Editing a minibinder against a flavodoxin-like domain

The target was a flavodoxin-like domain-containing protein from Alphaproteobacteria.

Target sequence: MTKLNLLYASEMGTAMEVADNVALIVKEKSIDINQAELNDISMDELSNMNKVLIITSTTGDGDLPMMGEVFWEELSKTQINLKDVEYSVCALGDSSHFHFCGAGKKVDERLEELGARKVLDRHECDGDTEGYEEWATQSLDKLGY

Starting minibinder sequence: GLQALIARLKDLNDSQRALFAVKLADFFDQFERWKQAVFRAEKAHDPGASDAEIQRRADRRGDETFPMDLENFLAEFFAQIARQ

Here is the predicted structure of the unmutated complex.
Amino acid sequence: MTKLNLLYASEMGTAMEVADNVALIVKEKSIDINQAELNDISMDELSNMNKVLIITSTTGDGDLPMMGEVFWEELSKTQINLKDVEYSVCALGDSSHFHFCGAGKKVDERLEELGARKVLDRHECDGDTEGYEEWATQSLDKLGY
Amino acid sequence: GLQALIARLKDLNDSQRALFAVKLADFFDQFERWKQAVFRAEKAHDPGASDAEIQRRADRRGDETFPMDLENFLAEFFAQIARQ
């Protein structure tokens, strides 16, 4: 099976915990996984991935946390073609804040602009992490697992 | 601002203070890893520059952003404990 790339950015640890739990689901299905912080992934590495799940929190300003900030700066500037990348995004946020899930939305939109194929609509957690397990399971189905 | 959030730290109880210490350590670790990521990106964009020059750029960017990053961390920490 094609390796799944599970990429995450967290500020207070919640997105990292979600990523760890999703990784357990992926491994229980005998899927080969690469789990990494967003900032550890170069644009060249991203363009060579095929199956990508992204989990990110949002800062109060609507931006990615530090763990994903360099990745976002590179993604926002790049001209690479992501035509072979299939993806879905799980965004953590709080609807009481003006910039609800803004980081996940920016990443989702930019990936699509670069040619990546969204296999499942972005999941948005509101002040909690509910629904991420179903998002993960549905995403794996849509990715062909 | 930042000074107001720092002043609120004196009001933490013992349990919140223990949690704060753990989260603060994580923040500094994240900040250092972020600087390392900046170094890698800068080196990729300017491979002819010395590692020392690239490190100085990463350090300068870190110095410029640190007050805002710390403010965001503190604001989110207080939001987290308010939910508990």
């Amino acid at each position: 099976m094609t390796k799944l790339n599970l990429l995450y950015a967290s500020e207070m640890g919640t997105a990292m915990e979600v990523a760890d739990n999703v990784a357990l689901i992926v491994k229980e299905k005998s899927i080969d996984i690469n789990q990494a912080e967003l900032n550890d992934i170069s644009m060249d590495e991203l363009s060579n991935m095929n199956k990508v799940l992204i989990i990110t929190s949002t800062t109060g300003d609507g931006d990615l946390p530090m763990m994903g900030e360099v990745f976002w700066e590179e993604l926002s500037k790049t001209q690479i073609n992501l035509k072979d990348v299939e993806y879905s995004v799980c965004a953590l946020g709080d609807s009481s804040h003006f910039h609800f899930c803004g980081a996940g939305k920016k990443v989702d939109e930019r990936l699509e602009e670069l040619g990546a194929r969204k296999v499942l609509d972005r999941h948005e957690c509101d002040g909690d992490t509910e629904g991420y397990e179903e998002w993960a399971t549905q995403s794996l189905d849509k990715l062909g697992y | 601002g930042l000074q107001a959030l720092i002043a609120r730290l004196k009001d933490l109880n013992d349990s919140q203070r223990a949690l704060f210490a753990v989260k603060l350590a994580d923040f500094f670790d994240q900040f250092e890893r972020w600087k390392q990521a900046v170094f890698r990106a800068e080196k990729a964009h300017d491979p002819g520059a010395s590692d020392a020059e690239i490190q100085r750029r990463a350090d300068r960017r870190g110095d410029e952003t640190f007050p805002m990053d710390l403010e965001n961390f503190l604001a989110e920490f207080f939001a987290q404990i308010a939910r508990q």

Every structure and every effect on binding described here was a computational prediction, and none was measured.

The first round made the edit Gln80→Glu in the binder's third helix, where the glutamine only grazed the target's Met12. If tested, this variant should come out about level with its parent, the starting design, which was kept. The glutamate made no lasting contact with the target, and there had probably been little to lose in so light a touch.

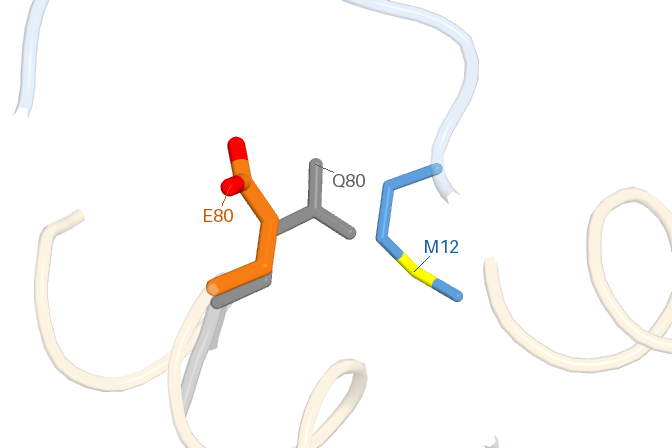
Gln80→Glu beside the target's Met12, with the old side chain in gray, the new one in orange and target residues in blue. Dashes in these pictures mark polar contacts in a single prediction; the text goes by what most predictions agree on, which may be fewer bonds.

Round 2 tried Arg33→Tyr in the second helix, where the arginine formed a salt bridge with the target's Glu37. The variant was predicted to show much weaker binding than the parent and was dropped. The tyrosine found no stable partner, although the binder's Lys23 and Gln80 settled against the target's Met12. A neutral ring cannot replace the pairing of opposite charges, which likely explained the loss.

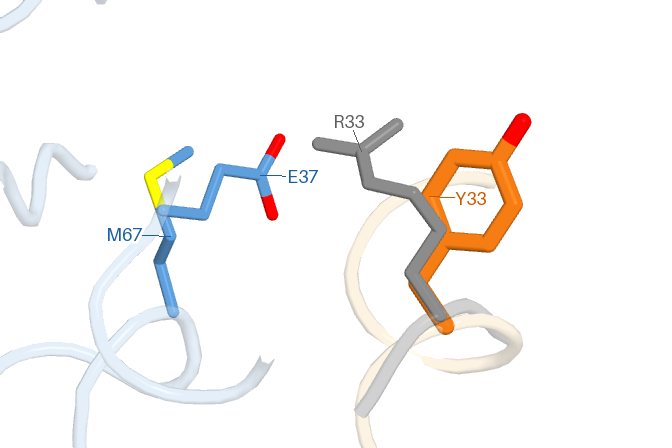
Arg33→Tyr, with the target's Glu37 and Met67.

Round 3 tried Ala44→Ser, at a second-helix position with no lasting target contact. The edit was expected to improve binding greatly, and the variant became the parent. The serine did not engage the target either, though the binder's distant Gln80 now rested against the target's Met12. The contacts did not explain so large a gain; a subtle change in the binder's own shape was one possibility.

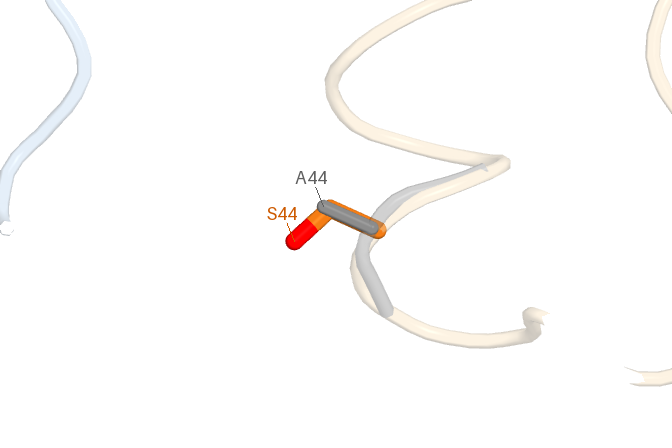
Ala44→Ser, with no target residue near enough to be drawn.

Round 4 tested Glu76→Ser in the third helix, where the glutamate lay against the target's Met12. In an experiment, this variant should fall far behind the parent, so it was set aside. The complex could no longer be modelled with confidence. Glutamate has a short hydrocarbon stretch before its charged tip, and serine probably could not offer the methionine the same surface.

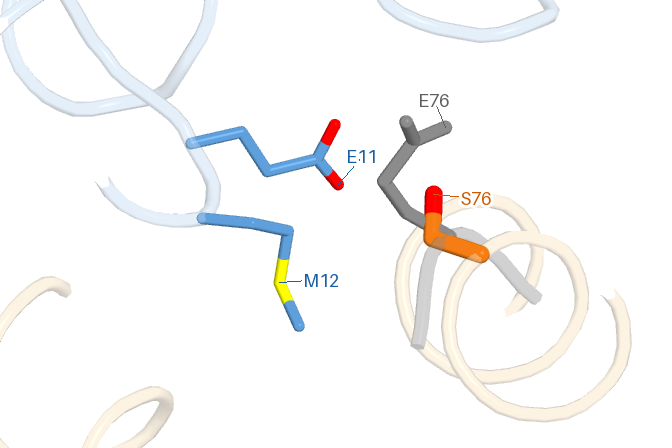
Glu76→Ser, with the target's Glu11 and Met12.

Round 5 made the edit His45→Arg in the second helix. The histidine both leaned on the target's Glu74 and hydrogen-bonded to it. The variant was predicted to bind far more weakly, and the parent stayed. No reliable placement on the target emerged. Arginine would seem a natural partner for a glutamate, but the compact histidine ring may have supplied a geometry that a long, flexible side chain could not.

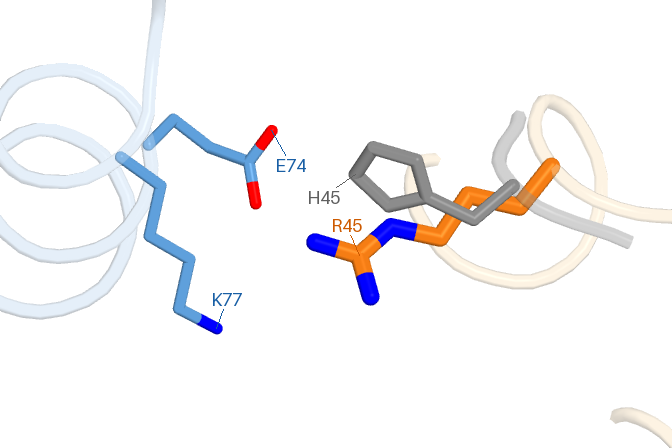
His45→Arg laid onto the parent's pose, with the target's Glu74 and Lys77.

Round 6 tried Phe31→Leu, at a second-helix position whose ring sat against the target's Met66. The edit was expected to weaken binding severely and was not kept. The variant's position on the target was uncertain. Methionine fits well against flat aromatic rings, and the smaller, branched leucine presumably kept the hydrophobic character without the shape.

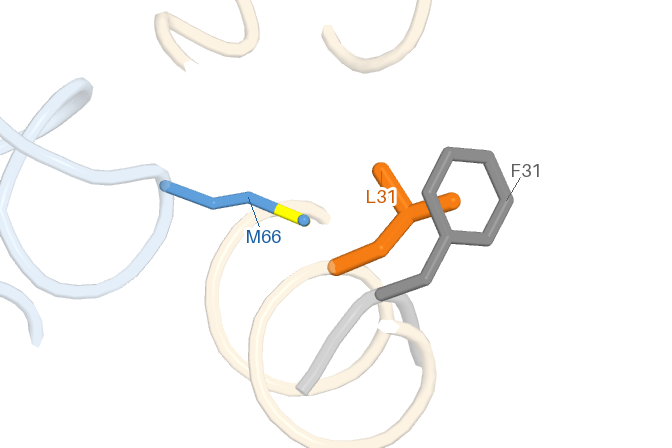
Phe31→Leu laid onto the parent's pose, with the target's Met66.

Round 7 tested Asn72→His in the third helix, where the asparagine brushed the target's Glu11, Thr59 and Gly60. If assayed, the variant should trail the parent by a wide margin, and it was discarded. The histidine hydrogen-bonded to Glu11 and pressed against both Glu11 and Thr59. Elsewhere, however, the binder's Gln30 left the target's Met67, its Gln80 left Met12, and its Phe73 lost a backbone hydrogen bond to Glu11. The larger side chain seemed to have won local contacts by shifting the rest of the interface.

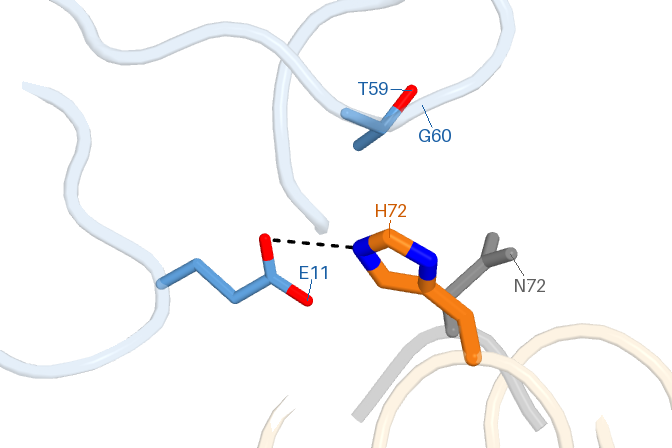
Asn72→His, with the target's Glu11, Thr59 and Gly60.

Round 8 tried Glu76→Phe, again replacing the glutamate that rested on the target's Met12. This variant was predicted to show far weaker binding, and the parent was retained. The ring touched the target's Glu11, Met12 and Thr59, but the binder's Gln30 lost its hold on Met67 and on the backbone of Glu11, and its Arg61 lost a salt bridge to the target's Glu73. Taken with the serine result, this suggested that position 76 suited a slender side chain of intermediate size.

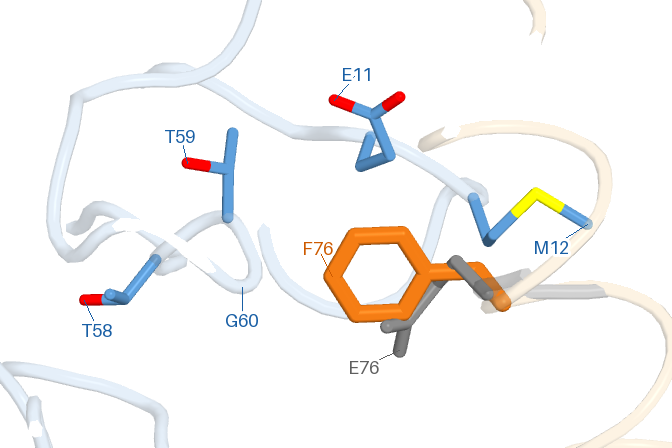
Glu76→Phe, with the target's Glu11, Met12, Thr58, Thr59 and Gly60.

Round 9 tested Phe31→Tyr, adding a hydroxyl to the ring that met the target's Met66. The edit was expected to reduce binding sharply and was left behind. No trustworthy model of the complex resulted. The hydroxyl may have lacked room or a hydrogen-bonding partner. Since leucine had also fared poorly, the site appeared to need both the shape and the nonpolar edge of phenylalanine.

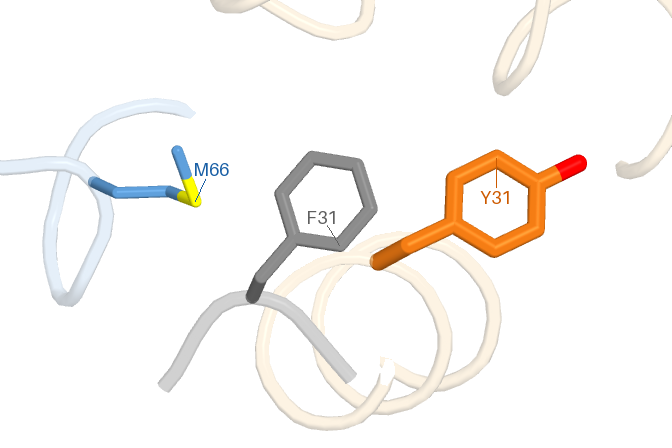
Phe31→Tyr, with the target's Met66.

Round 10 made the edit Phe77→Met in the third helix, where the ring made only glancing contact with the target's Met12. If tested, this variant should come out far below the parent, which therefore stayed. The prediction did not settle on a dependable binding arrangement. So faint a contact hardly accounted for this, and the ring may instead have helped hold the binder's own helices together.

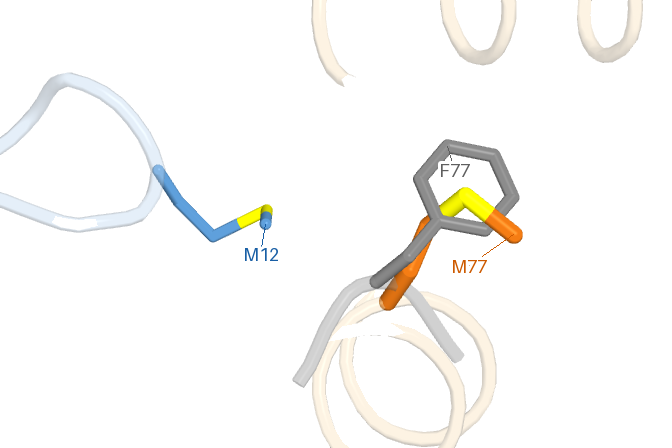
Phe77→Met laid onto the parent's pose, with the target's Met12.

Round 11 tried Gln80→Arg. In the current parent, this glutamine lay against the target's Met12. The variant was predicted to bind much less strongly and was dropped. The arginine hydrogen-bonded to the backbone of Met12, and the binder's Lys23 moved against that residue, but the binder's Phe73 lost its backbone hydrogen bond to the target's Glu11 and its Arg83 lost a salt bridge to the target's Asp94. Glutamate, close to glutamine in size, had been tolerated in the starting design, so arginine's extra length or positive charge was the likely trouble.

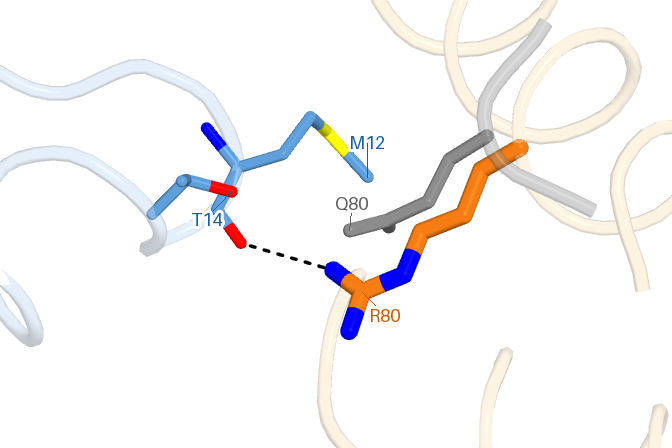
Gln80→Arg, with the target's Met12 and Thr14.

Round 12 tested Arg61→Val in the third helix, where the arginine paired with the target's Glu73. The edit was expected to weaken binding and was not carried forward. Valine made no lasting target contact, and the binder's Gln30 and Gln80 slipped off the target's Met67 and Met12, respectively. A short, uncharged side chain could neither reach nor complement the glutamate, which probably loosened the fit.

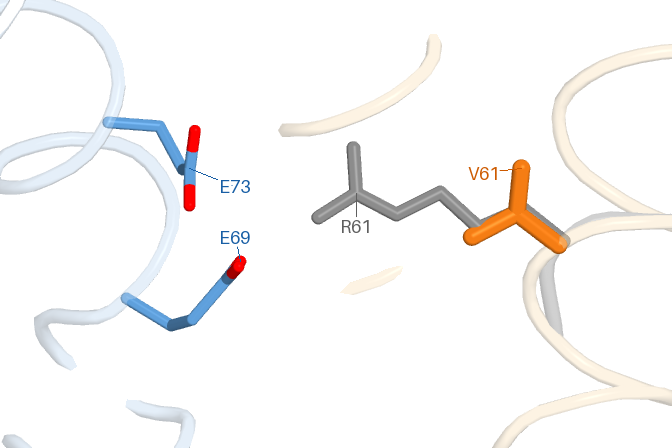
Arg61→Val, with the target's Glu69 and Glu73.

Round 13 tried Lys23→Arg in the second helix, where the lysine donated a hydrogen bond to the backbone of the target's Met12. Put to the test, this variant should rank behind the parent, so the lysine stayed. The arginine kept the hydrogen bond and also leaned against Met12. These contacts did not explain the decline, though the broader arginine tip may have fitted less comfortably.

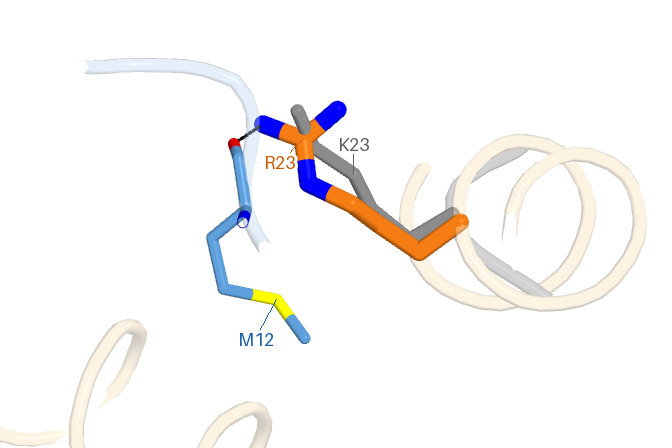
Lys23→Arg, with the target's Met12.

Round 14 made the edit Phe73→Ser in the third helix. The phenylalanine covered the target's Met12 and made a backbone hydrogen bond to the target's Glu11. The variant was predicted to show much weaker binding and was set aside. The serine merely skimmed Glu11. Removing the ring presumably uncovered the hydrophobic methionine and let this stretch of backbone drift from its partner.

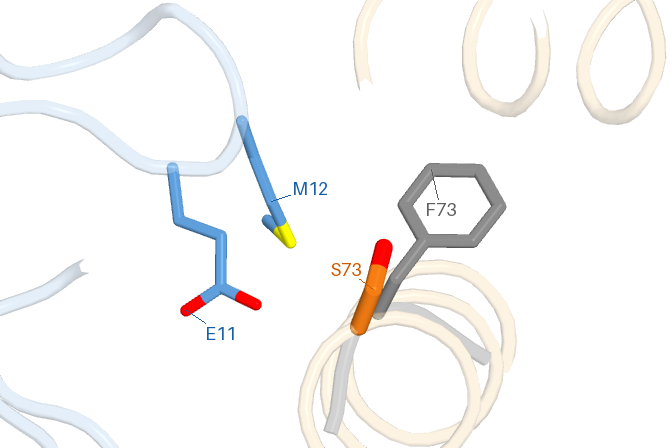
Phe73→Ser, with the target's Glu11 and Met12.

Round 15 tested Arg83→Ala at the end of the third helix, where the arginine formed a salt bridge with the target's Asp94. The edit was expected to weaken binding greatly, and the parent was kept. The variant could not be placed on the target with any certainty. Alanine has neither charge nor reach, so the salt bridge may have been anchoring this end of the binder.

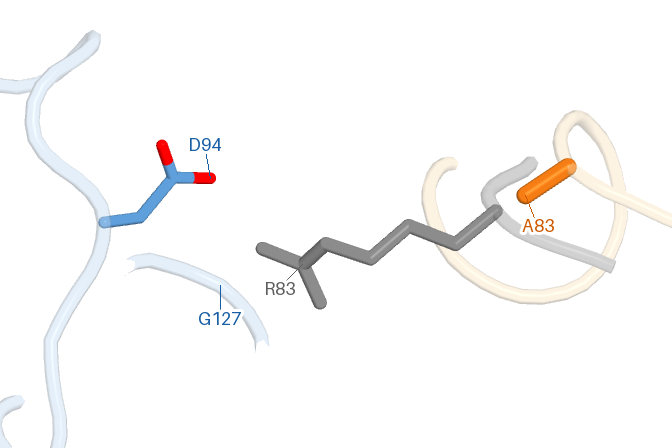
Arg83→Ala laid onto the parent's pose, with the target's Asp94 and Gly127.

Round 16 tried Lys23→Met, replacing the lysine that hydrogen-bonded to the backbone of the target's Met12. If tested, the variant should finish far behind the parent, and it was discarded. Its binding arrangement was unresolved. Methionine resembles lysine in shape but cannot donate that hydrogen bond. Arginine, which kept the bond, had cost less, suggesting that a positively charged donor mattered here and that lysine fitted best of the three.

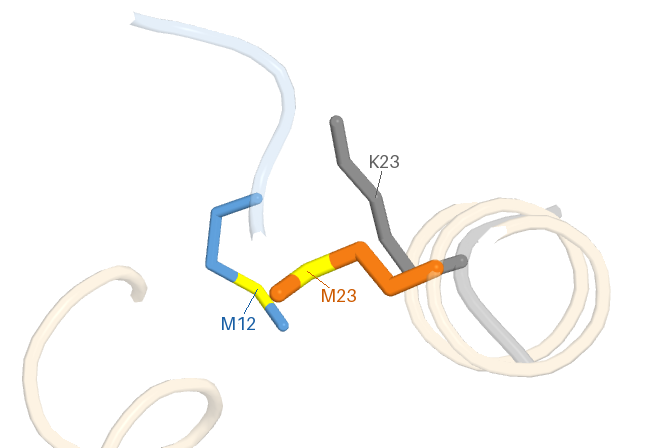
Lys23→Met laid onto the parent's pose, with the target's Met12.

Round 17 tested Phe27→Ser in the second helix, where the ring rested on the target's Met66. The variant was predicted to bind more weakly than the parent and was not kept. Serine did not engage the target. The binder's Asp69 also left Met66, its Gln80 left the target's Met12, and its Phe73 lost the backbone hydrogen bond to Glu11. Meanwhile, the binder's Lys23 and Ala41 came against the target's Met12 and Glu74, respectively. The binder seemed to have resettled without making up for the lost hydrophobic cover.

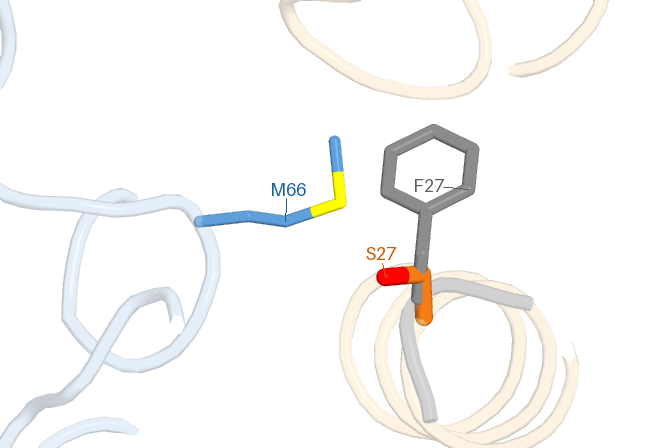
Phe27→Ser, with the target's Met66.

Round 18 made the edit Trp34→Tyr in the second helix. The tryptophan lay against the target's Met66 and hydrogen-bonded to the target's Glu69. The edit was expected to improve binding, and the variant became the parent. Tyrosine gave up the hydrogen bond but nestled against the target's Met66, Glu69 and Val70, while the binder's Gln80 lost touch with Met12. The smaller ring probably sat more snugly between the target's loop and helix.

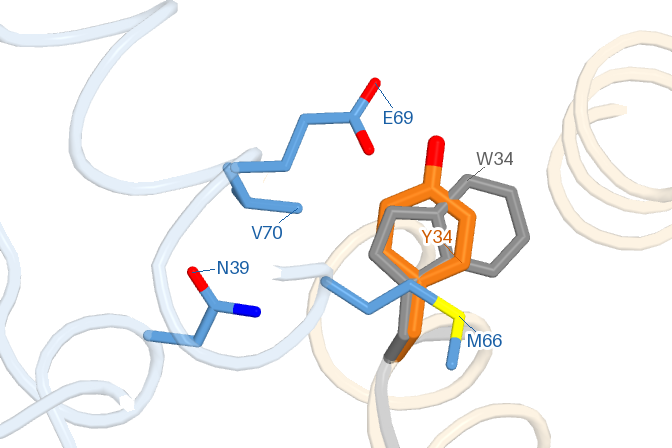
Trp34→Tyr, with the target's Asn39, Met66, Glu69 and Val70.

Round 19 tried Asp63→Ala, at a third-helix position with no lasting target contact. In an experiment, this variant should come out behind the parent, so the aspartate was retained. Alanine did not reach the target either. The target's Glu69 gained a hydrogen bond from the binder's Tyr34 and a salt bridge from its Arg61, and no longer lay near the like charge of the binder's Asp69. However, the binder's Arg33 and Arg83 lost salt bridges to the target's Asp40 and Asp94, respectively. Those losses may have outweighed the gains, though the contacts did not show how the edit caused them.

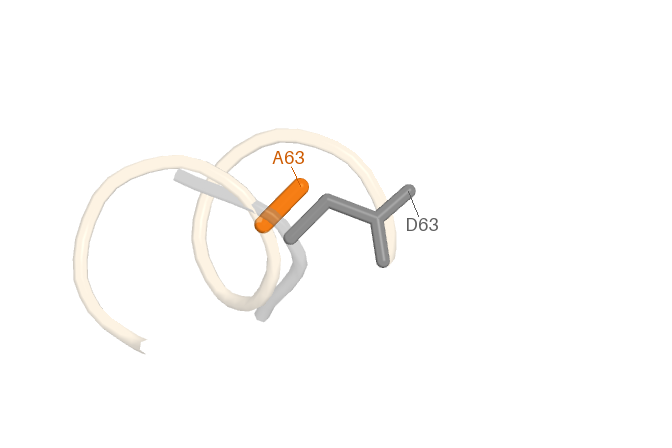
Asp63→Ala, with no target residue near enough to be drawn.

The best design overall carried Ala44→Ser + Trp34→Tyr. It was predicted to bind far better than the starting design, and its interface was modelled with confidence.

Final sequence: GLQALIARLKDLNDSQRALFAVKLADFFDQFERYKQAVFRAEKSHDPGASDAEIQRRADRRGDETFPMDLENFLAEFFAQIARQ

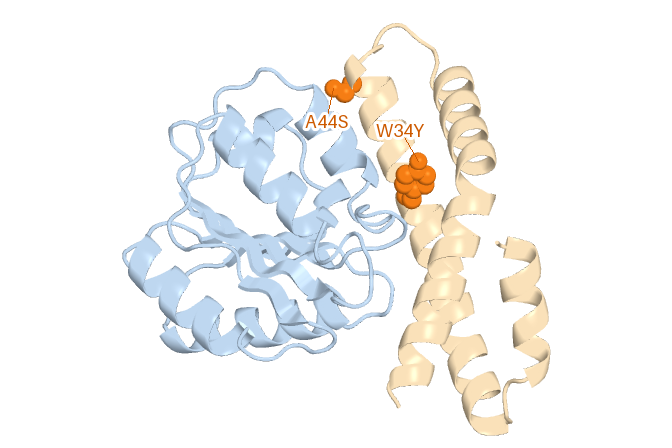
The whole final complex, with the target in pale blue, the binder in pale orange and the side chains that differ from the start as orange spheres.

The predictions favored a binder that covered the target's Met12 and Met66 with well-fitted side chains. At Met66, this meant phenylalanine at binder positions 27 and 31, and tyrosine over tryptophan at 34. At Met12, it meant the binder's Phe73 and slender Glu76, with Lys23 donating a hydrogen bond to the target's backbone. The binder's Gln30 held the neighboring Glu11 backbone and Met67, while its Ala37 lay against the target's Asn39 and Val70, though neither position was edited.

Around this center, the predictions favored long, positive side chains facing the target's acidic residues: the binder's Arg33 for Glu37 and Asp40, Arg61 for Glu73, and Arg83 for Asp94. The binder's unedited Arg40 also paired with Asp40. The target's Glu74 was an exception, better served by histidine than by arginine at binder position 45. The binder's Ser44, Asp63 and Phe77 were also preferred, despite little or no direct contact.

The changes to avoid, by these predictions, were removing the salt-bridging arginines, shrinking the phenylalanines, and replacing Phe31 or Lys23 even with close relatives. Added bulk at binder positions 72, 76 and 80 was also disfavored, since each new local contact came with losses elsewhere in the interface.